Target, a polymerase nucleotidyl transferase domain-containing protein from Bacteroidota: MKTISKNITGNKLLMKIKSLVKTLTPDATLILYGSYARGDNRPDSDIDLLILLNKQKITMNEEHIIKYPLYDLAIETGQIISALVLPKDKWEQKHSITPFYENIQNEGIIL

Starting design, a 67-residue minibinder: MKEKLRRFFKMLIRYLYKKSGLSEDKAYEKAYEFLIRYMRIRKKAGLSEDEAVEIVMEEIEEFIKKQ

Predicted starting complex, target first:
Amino acid sequence: MKTISKNITGNKLLMKIKSLVKTLTPDATLILYGSYARGDNRPDSDIDLLILLNKQKITMNEEHIIKYPLYDLAIETGQIISALVLPKDKWEQKHSITPFYENIQNEGIIL
Amino acid sequence: MKEKLRRFFKMLIRYLYKKSGLSEDKAYEKAYEFLIRYMRIRKKAGLSEDEAVEIVMEEIEEFIKKQ
């Protein structure tokens, strides 16, 4: 995992996303990945989020309580926000052998 | 810009819910996927709103046929 940088803490939308997710689910781990985490984002780049919930499984309603406010923010700002919501236990147990898990470990930033 | 995008999103939700057999929650999720597709088409090729809507609606019809 990469250390959070000034470019990220100075980004008003990323800090708004951090604040929103912390309000919606205080226990979650919010991980920024993709071009915004690498620092090679363009103005039209997606904001890619991985949200790990501290539970073994989640219902569709629990997932939507987090995703729907993020969708509203994306519409309001015109910024594409892609959010993947997973149980933390499944992420660490089932996803750990995937290239995606490796990419998150290498470039991901906890917000 | 956000008002037009909201109206389009609401239309997509309603259209998918009515036409695809998806539950309300799944129609909402799918509508967001198509909204993202619309936003990318508008940005990538510089297509007009009408052109981007046409492309997205064609893709929606293909999705519906496979349900």

The site has a helical part, formed by target M60, H64, Y68, Y71, D72, A74, I75 and E76. Beside it lie the loop residues G78, Q79 and I80, the strand residue I81, and an acidic loop made of D44, S45 and D46. The starting binder meets the I75 end of the helical part with its helix 1 and runs its helix 2 from M60 to the acidic loop.

Every structure and binding outcome here comes from computation, and none from an assay. Each mutant is built on the incumbent, the best design up to that point, and is compared with it. Changes are always to binder residues.

## Mutant 1: Y28->D

Y28->D, in helix 2, likely disfavors complex formation, according to the prediction. Binder Y28 rests against target Y68 and Y71, and the mutant cannot be placed on the target with confidence. Aspartate is short and costly to strip of water, so it is probably a poor partner for these aromatic rings. The starting design remains the incumbent.

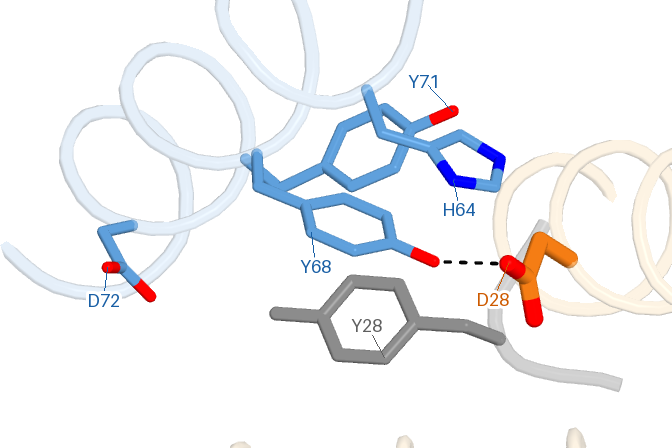
Y28->D beside target H64, Y68, Y71 and D72, with the old side chain gray, the new one orange and target residues blue, as in all close-ups. Only one of the repeated predictions is pictured each time, with dashes for its possible hydrogen bonds; the text goes by what most predictions agree on, which may be fewer bonds.

## Mutant 2: K2->Q and F9->I

When K2->Q and F9->I are introduced in helix 1, the predicted complex is weaker. In the incumbent, K2 lies against target E76 and F9 against target I75, while the mutant's position on the target is uncertain. Glutamine removes a positive charge near an acid, and isoleucine has less reach than phenylalanine. Either could account for the loss, and neither is kept.

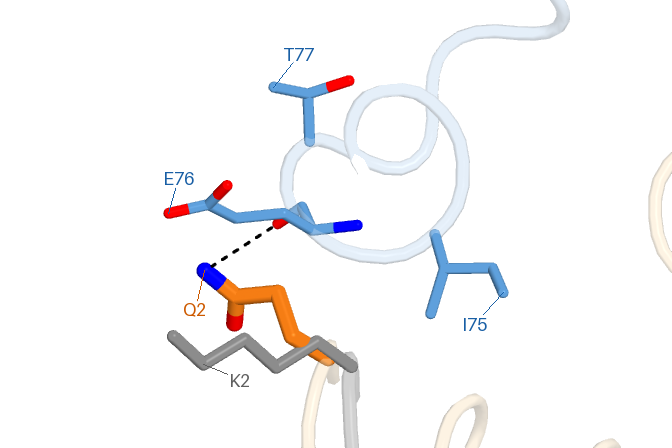
K2->Q with target I75, E76 and T77.

## Mutant 3: K2->E and L35->K

Versus the incumbent, the mutant with K2->E and L35->K is predicted to bind worse. No reliable binding mode emerges, so only the old contacts are a guide. Binder position 2 goes from positive to negative beside target E76. In helix 2, a charged lysine replaces a leucine that helps cover the hydrophobic target I75. Both look chemically unfavorable, but their effects cannot be separated, and the pair is dropped.

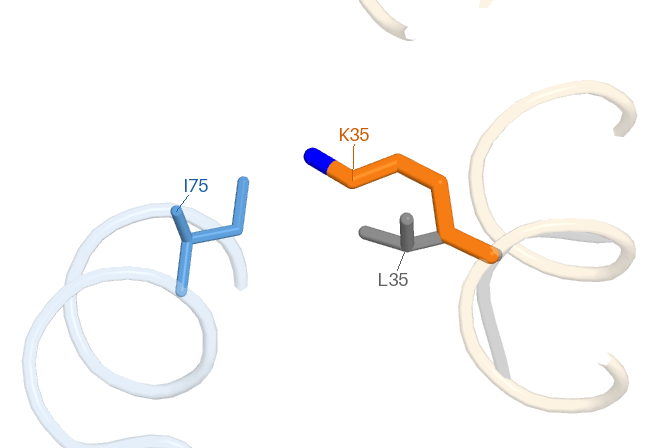
L35->K near target I75, with the mutant laid onto the earlier design's pose.

## Mutant 4: F9->Y and I36->F

For F9->Y with I36->F, the predicted call is reduced binding. Binder F9 normally touches target I75, and I36 in helix 2 touches target I80, but the mutant has no dependable docked arrangement. Tyrosine adds a hydroxyl at a nonpolar contact, and phenylalanine may be too bulky for the space beside I80. Which matters more is unresolved, and the incumbent stands.

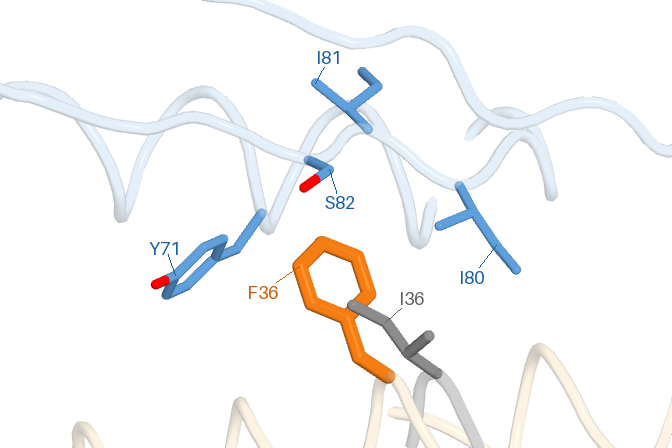
I36->F with target Y71, I80, I81 and S82.

## Mutant 5: K44->R and I64->A

With K44->R and I64->A, the computed result is a gain in binding over the incumbent. Neither binder position 44, in helix 2, nor 64, in helix 3, touches the target consistently before or after. The visible difference is next door, where binder K43 now leans on target D44. A small adjustment of helix 2 toward the acidic loop is possible, but the contacts do not show which change helps. Both are carried forward in the new incumbent.

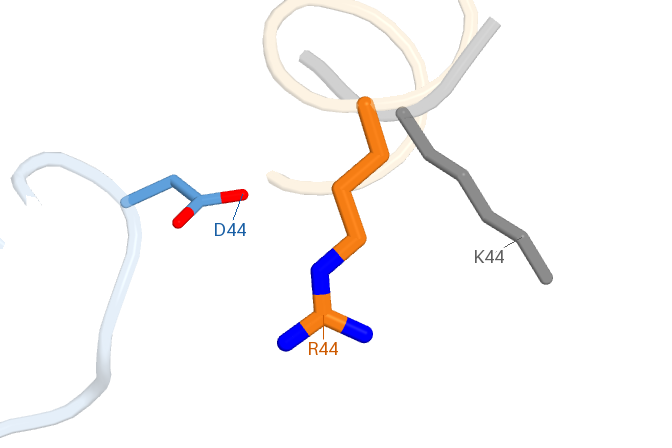
Binder K44->R near target D44.

## Mutant 6: L5->F and R6->K

Once L5->F and R6->K are made, the binder is expected to grip the target much more loosely than the incumbent does. Both original side chains sit in helix 1 against target I75, and the mutant finds no convincing placement. A rigid ring at position 5 could crowd I75, while lysine at 6 lacks arginine's reach and broad, flat tip. The large loss belongs to the pair, and both are discarded.

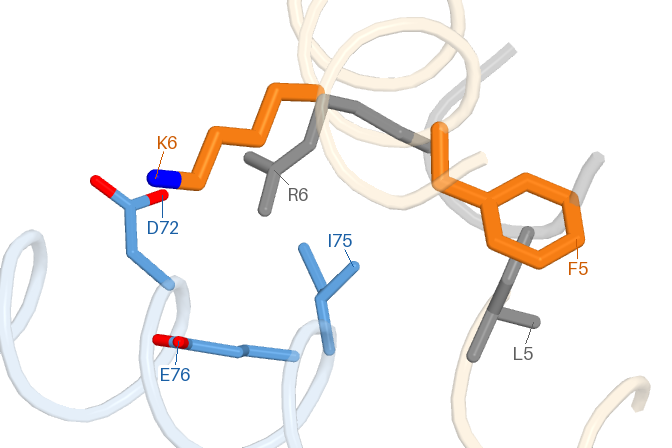
L5->F and R6->K with target D72, I75 and E76.

## Mutant 7: E29->D

E29->D, in helix 2, is predicted to favor complex formation strongly. Binder E29 hydrogen bonds to target H64 and Y71 and presses against both. D29 keeps that hydrogen bonding and the packing on H64, but no longer packs against Y71. The like charge of target E63 stays nearby in both.

These contacts do not explain so large a gain. One possibility is that the shorter acid reaches the same partners with less flexibility to give up, letting the helix sit more comfortably. This mutant becomes the incumbent.

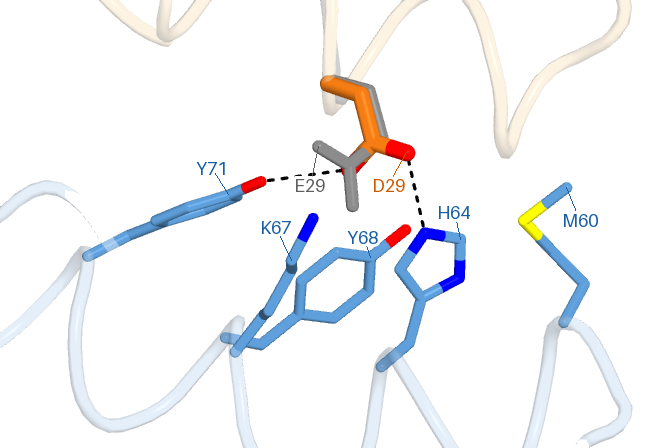
E29->D with target M60, H64, K67, Y68 and Y71.

## Mutant 8: D25->N

When D25->N is introduced in helix 2, the modelled complex is about as tight as before. Asparagine retains aspartate's contact with target M60 and H64 and adds a hydrogen bond to target Y68. Farther along, binder R44 gains a salt bridge to target D44. The additions bring no clear benefit, and the negative charge at position 25 appears dispensable. The incumbent keeps D25.

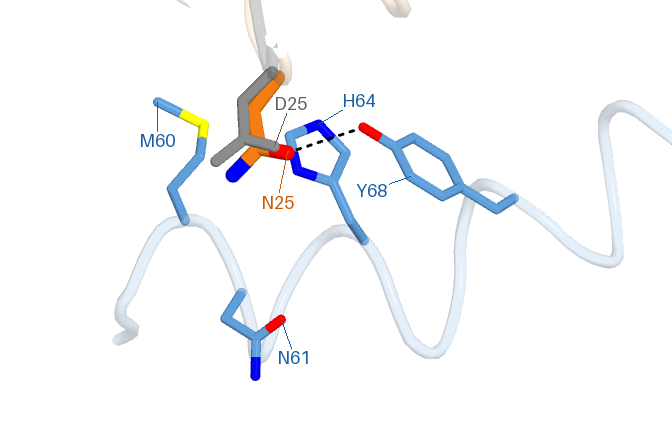
D25->N with target M60, N61, H64 and Y68.

## Mutant 9: R6->K

Versus the incumbent, R6->K on its own is predicted to bind worse. Binder R6 forms a salt bridge with target D72 and lies across target I75. Lysine loses the bridge and only grazes I75. The charge is unchanged, so arginine's length and guanidinium group seem to be what lets it serve both partners. This change may also contribute to the loss in mutant 6, although the backgrounds differ. R6 stays.

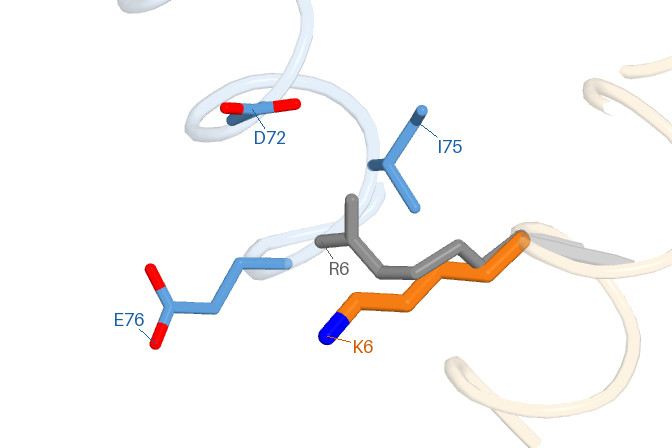
R6->K with target D72, I75 and E76.

## Mutant 10: Y28->I and I36->L

The predicted call on Y28->I with I36->L is enhanced binding. Each new side chain keeps its predecessor's partners: binder I28 meets target Y68 and Y71, and L36 meets target I80. Farther down helix 2, binder M39 gains contact with target Q79, and K43 with target I80.

The reshaped hydrophobic face may let the helix settle closer to that loop, though neither change can take the credit alone. Read with mutant 1, the result suggests that position 28 needs nonpolar surface but can do without a ring. Both changes enter the incumbent.

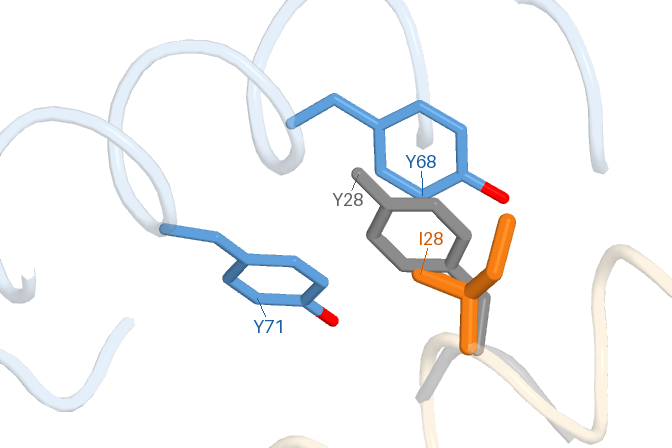
Y28->I with target Y68 and Y71.

## Mutant 11: K19->N

For K19->N, computed binding is roughly at parity with the incumbent. This helix 1 position makes no persistent contact with the target as either lysine or asparagine. Removing a charge away from the interface plausibly leaves the target little to respond to. K19 is retained.

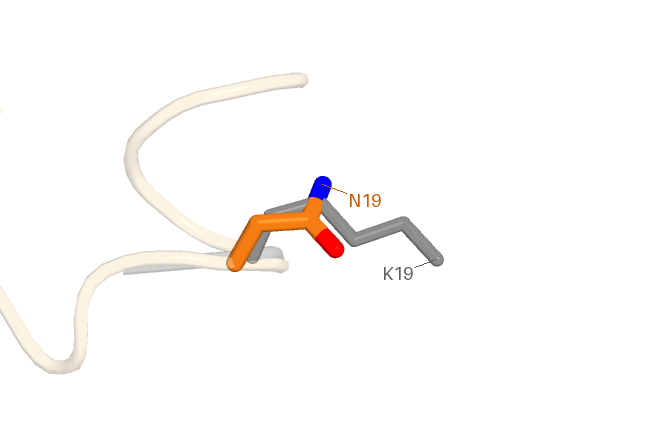
K19->N, with no target residue close enough to be drawn.

## Mutant 12: K26->R and S48->T

Once K26->R and S48->T are made, the binder is expected to hold the target about as tightly as the incumbent does. In helix 2, K26 rests on target M60, whereas arginine just brushes it. Binder position 48, in a loop, has no lasting target contact in either form. Binder D25 picks up a hydrogen bond to target Y68. Either these differences are minor or they cancel, and neither change is adopted.

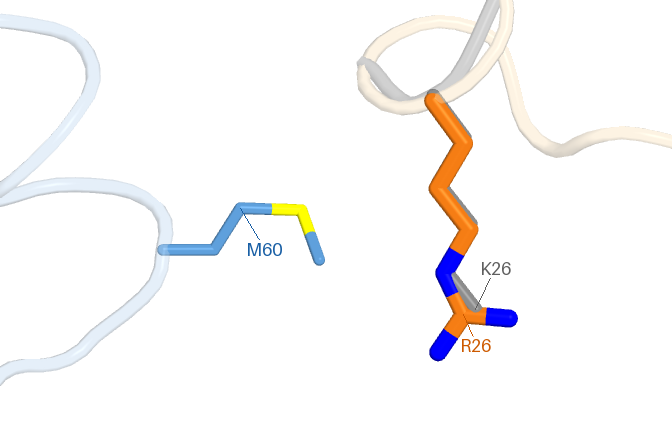
K26->R with target M60.

## Mutant 13: R40->W

R40->W, in helix 2, is predicted to disfavor complex formation strongly. Binder R40 pairs with target D46 in a salt bridge and also lies against target I80. Tryptophan cannot make the bridge and hardly reaches I80. The damage spreads, as binder K43 loses its packing on target D44 and I80, and binder R44 its packing on target D44. Arginine probably anchors this end of the helix to the acidic loop, which a bulky neutral ring cannot do. The incumbent is unchanged.

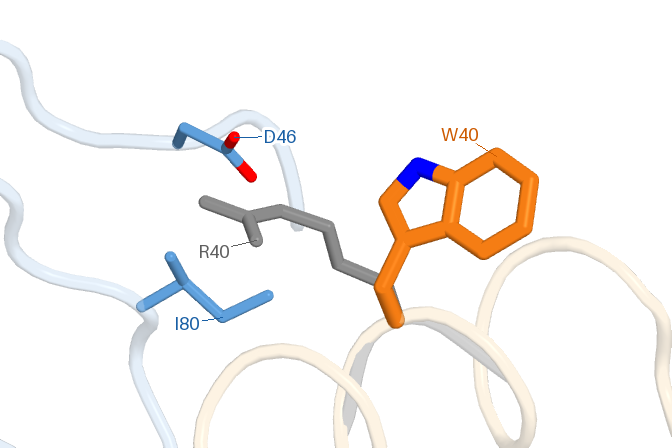
R40->W with target D46 and I80.

## Mutant 14: D25->H

When D25->H is introduced, the predicted complex is essentially no different in strength. Histidine keeps the contacts with target M60 and H64, and it both packs against and hydrogen bonds to target Y68. As with asparagine, reaching Y68 earns nothing evident, perhaps because water serves these polar groups equally well at the edge of the site. D25 remains.

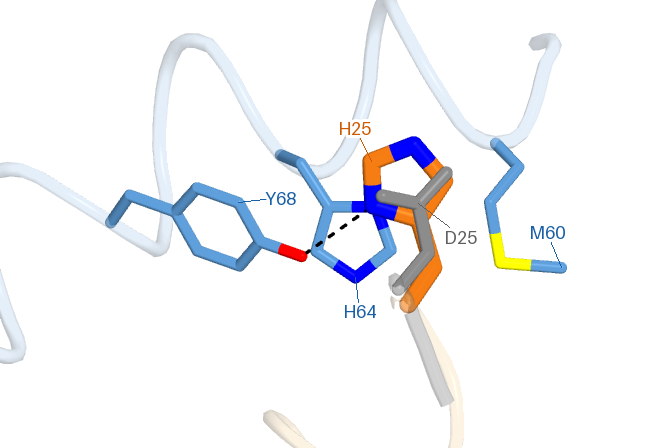
D25->H with target M60, H64 and Y68.

## Mutant 15: R44->K

Versus the incumbent, R44->K is predicted to bind worse. In this background, binder R44 packs against target D44, hydrogen bonds to its backbone and forms a salt bridge with target D46. Lysine keeps only the packing, and binder K43 loses touch with target I80. The guanidinium group apparently engages backbone and carboxylate together better than a single amino group can.

This reversal isolates one change from mutant 5 and supports arginine at 44, while leaving the value of I64->A unknown. R44 is kept.

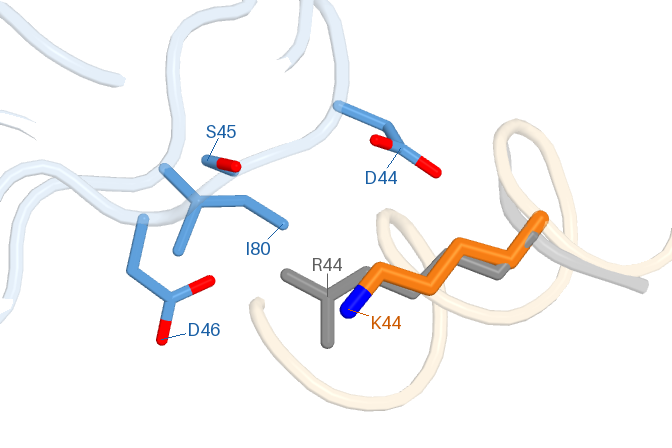
Binder R44->K with target D44, S45, D46 and I80.

## Mutant 16: D25->E and Y32->F

For D25->E with Y32->F, the predicted call is sharply reduced binding. Binder E25 still meets target M60 and H64. In the middle of helix 2, F32 still meets target Y71 and A74, but it lacks the hydroxyl through which Y32 hydrogen bonds to the backbone of target I81.

That missing bond is the likelier cause, since position 25 accepts asparagine and histidine. However, Y32->F is not tested alone, and a longer acid at 25 could contribute. Neither change is kept.

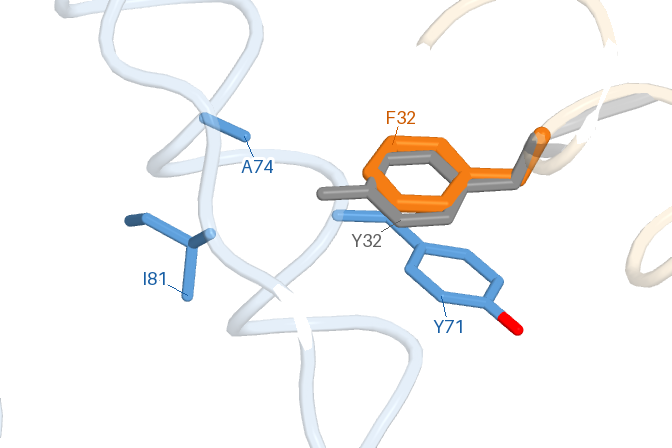
Y32->F with target Y71, A74 and I81.

## The final design

The best design overall is mutant 10, which carries Y28->I, E29->D, I36->L, K44->R and I64->A. It is predicted to bind far better than the starting design, and its interface is modelled with confidence.

Final sequence: MKEKLRRFFKMLIRYLYKKSGLSEDKAIDKAYEFLLRYMRIRKRAGLSEDEAVEIVMEEIEEFAKKQ

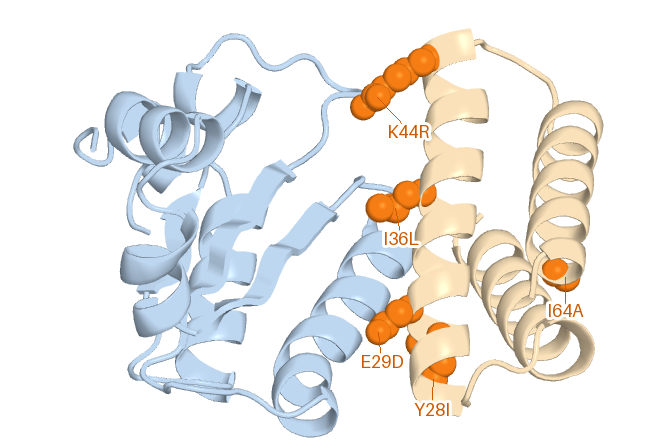
The whole final complex, with the target pale blue, the binder pale orange and the side chains that differ from the start shown as orange spheres.

## What this target wants

The predictions favor a helix with a hydrophobic face held in place by specific polar contacts. On binder helix 2, that means a nonpolar residue such as isoleucine at 28 against target Y68 and Y71, together with leucine at 36 against target I80. They prefer aspartate to glutamate at 29, facing target H64 and Y71. They also point, less conclusively, to tyrosine at 32, whose hydroxyl reaches the target I81 backbone.

Toward the target's acids, the predictions favor arginine: binder R6 for D72, R40 for D46, and R44 for D44 and D46. Binder L5, F9 and L35 cover target I75, and K2 adjoins target E76. These are sensible to retain, although each is altered only in paired changes. Binder M39 and K43 line the target's G78 to I80 loop and are untested. Positions 19 and 25 tolerate some polar alternatives, as do 26 and 48 when changed together.

The predictions argue against aspartate at 28, tryptophan at 40 and lysine at 6 or 44. Paired losses also suggest caution with new aromatic bulk at 5 or 36, a charge at 35, and removal of the hydroxyl at 32.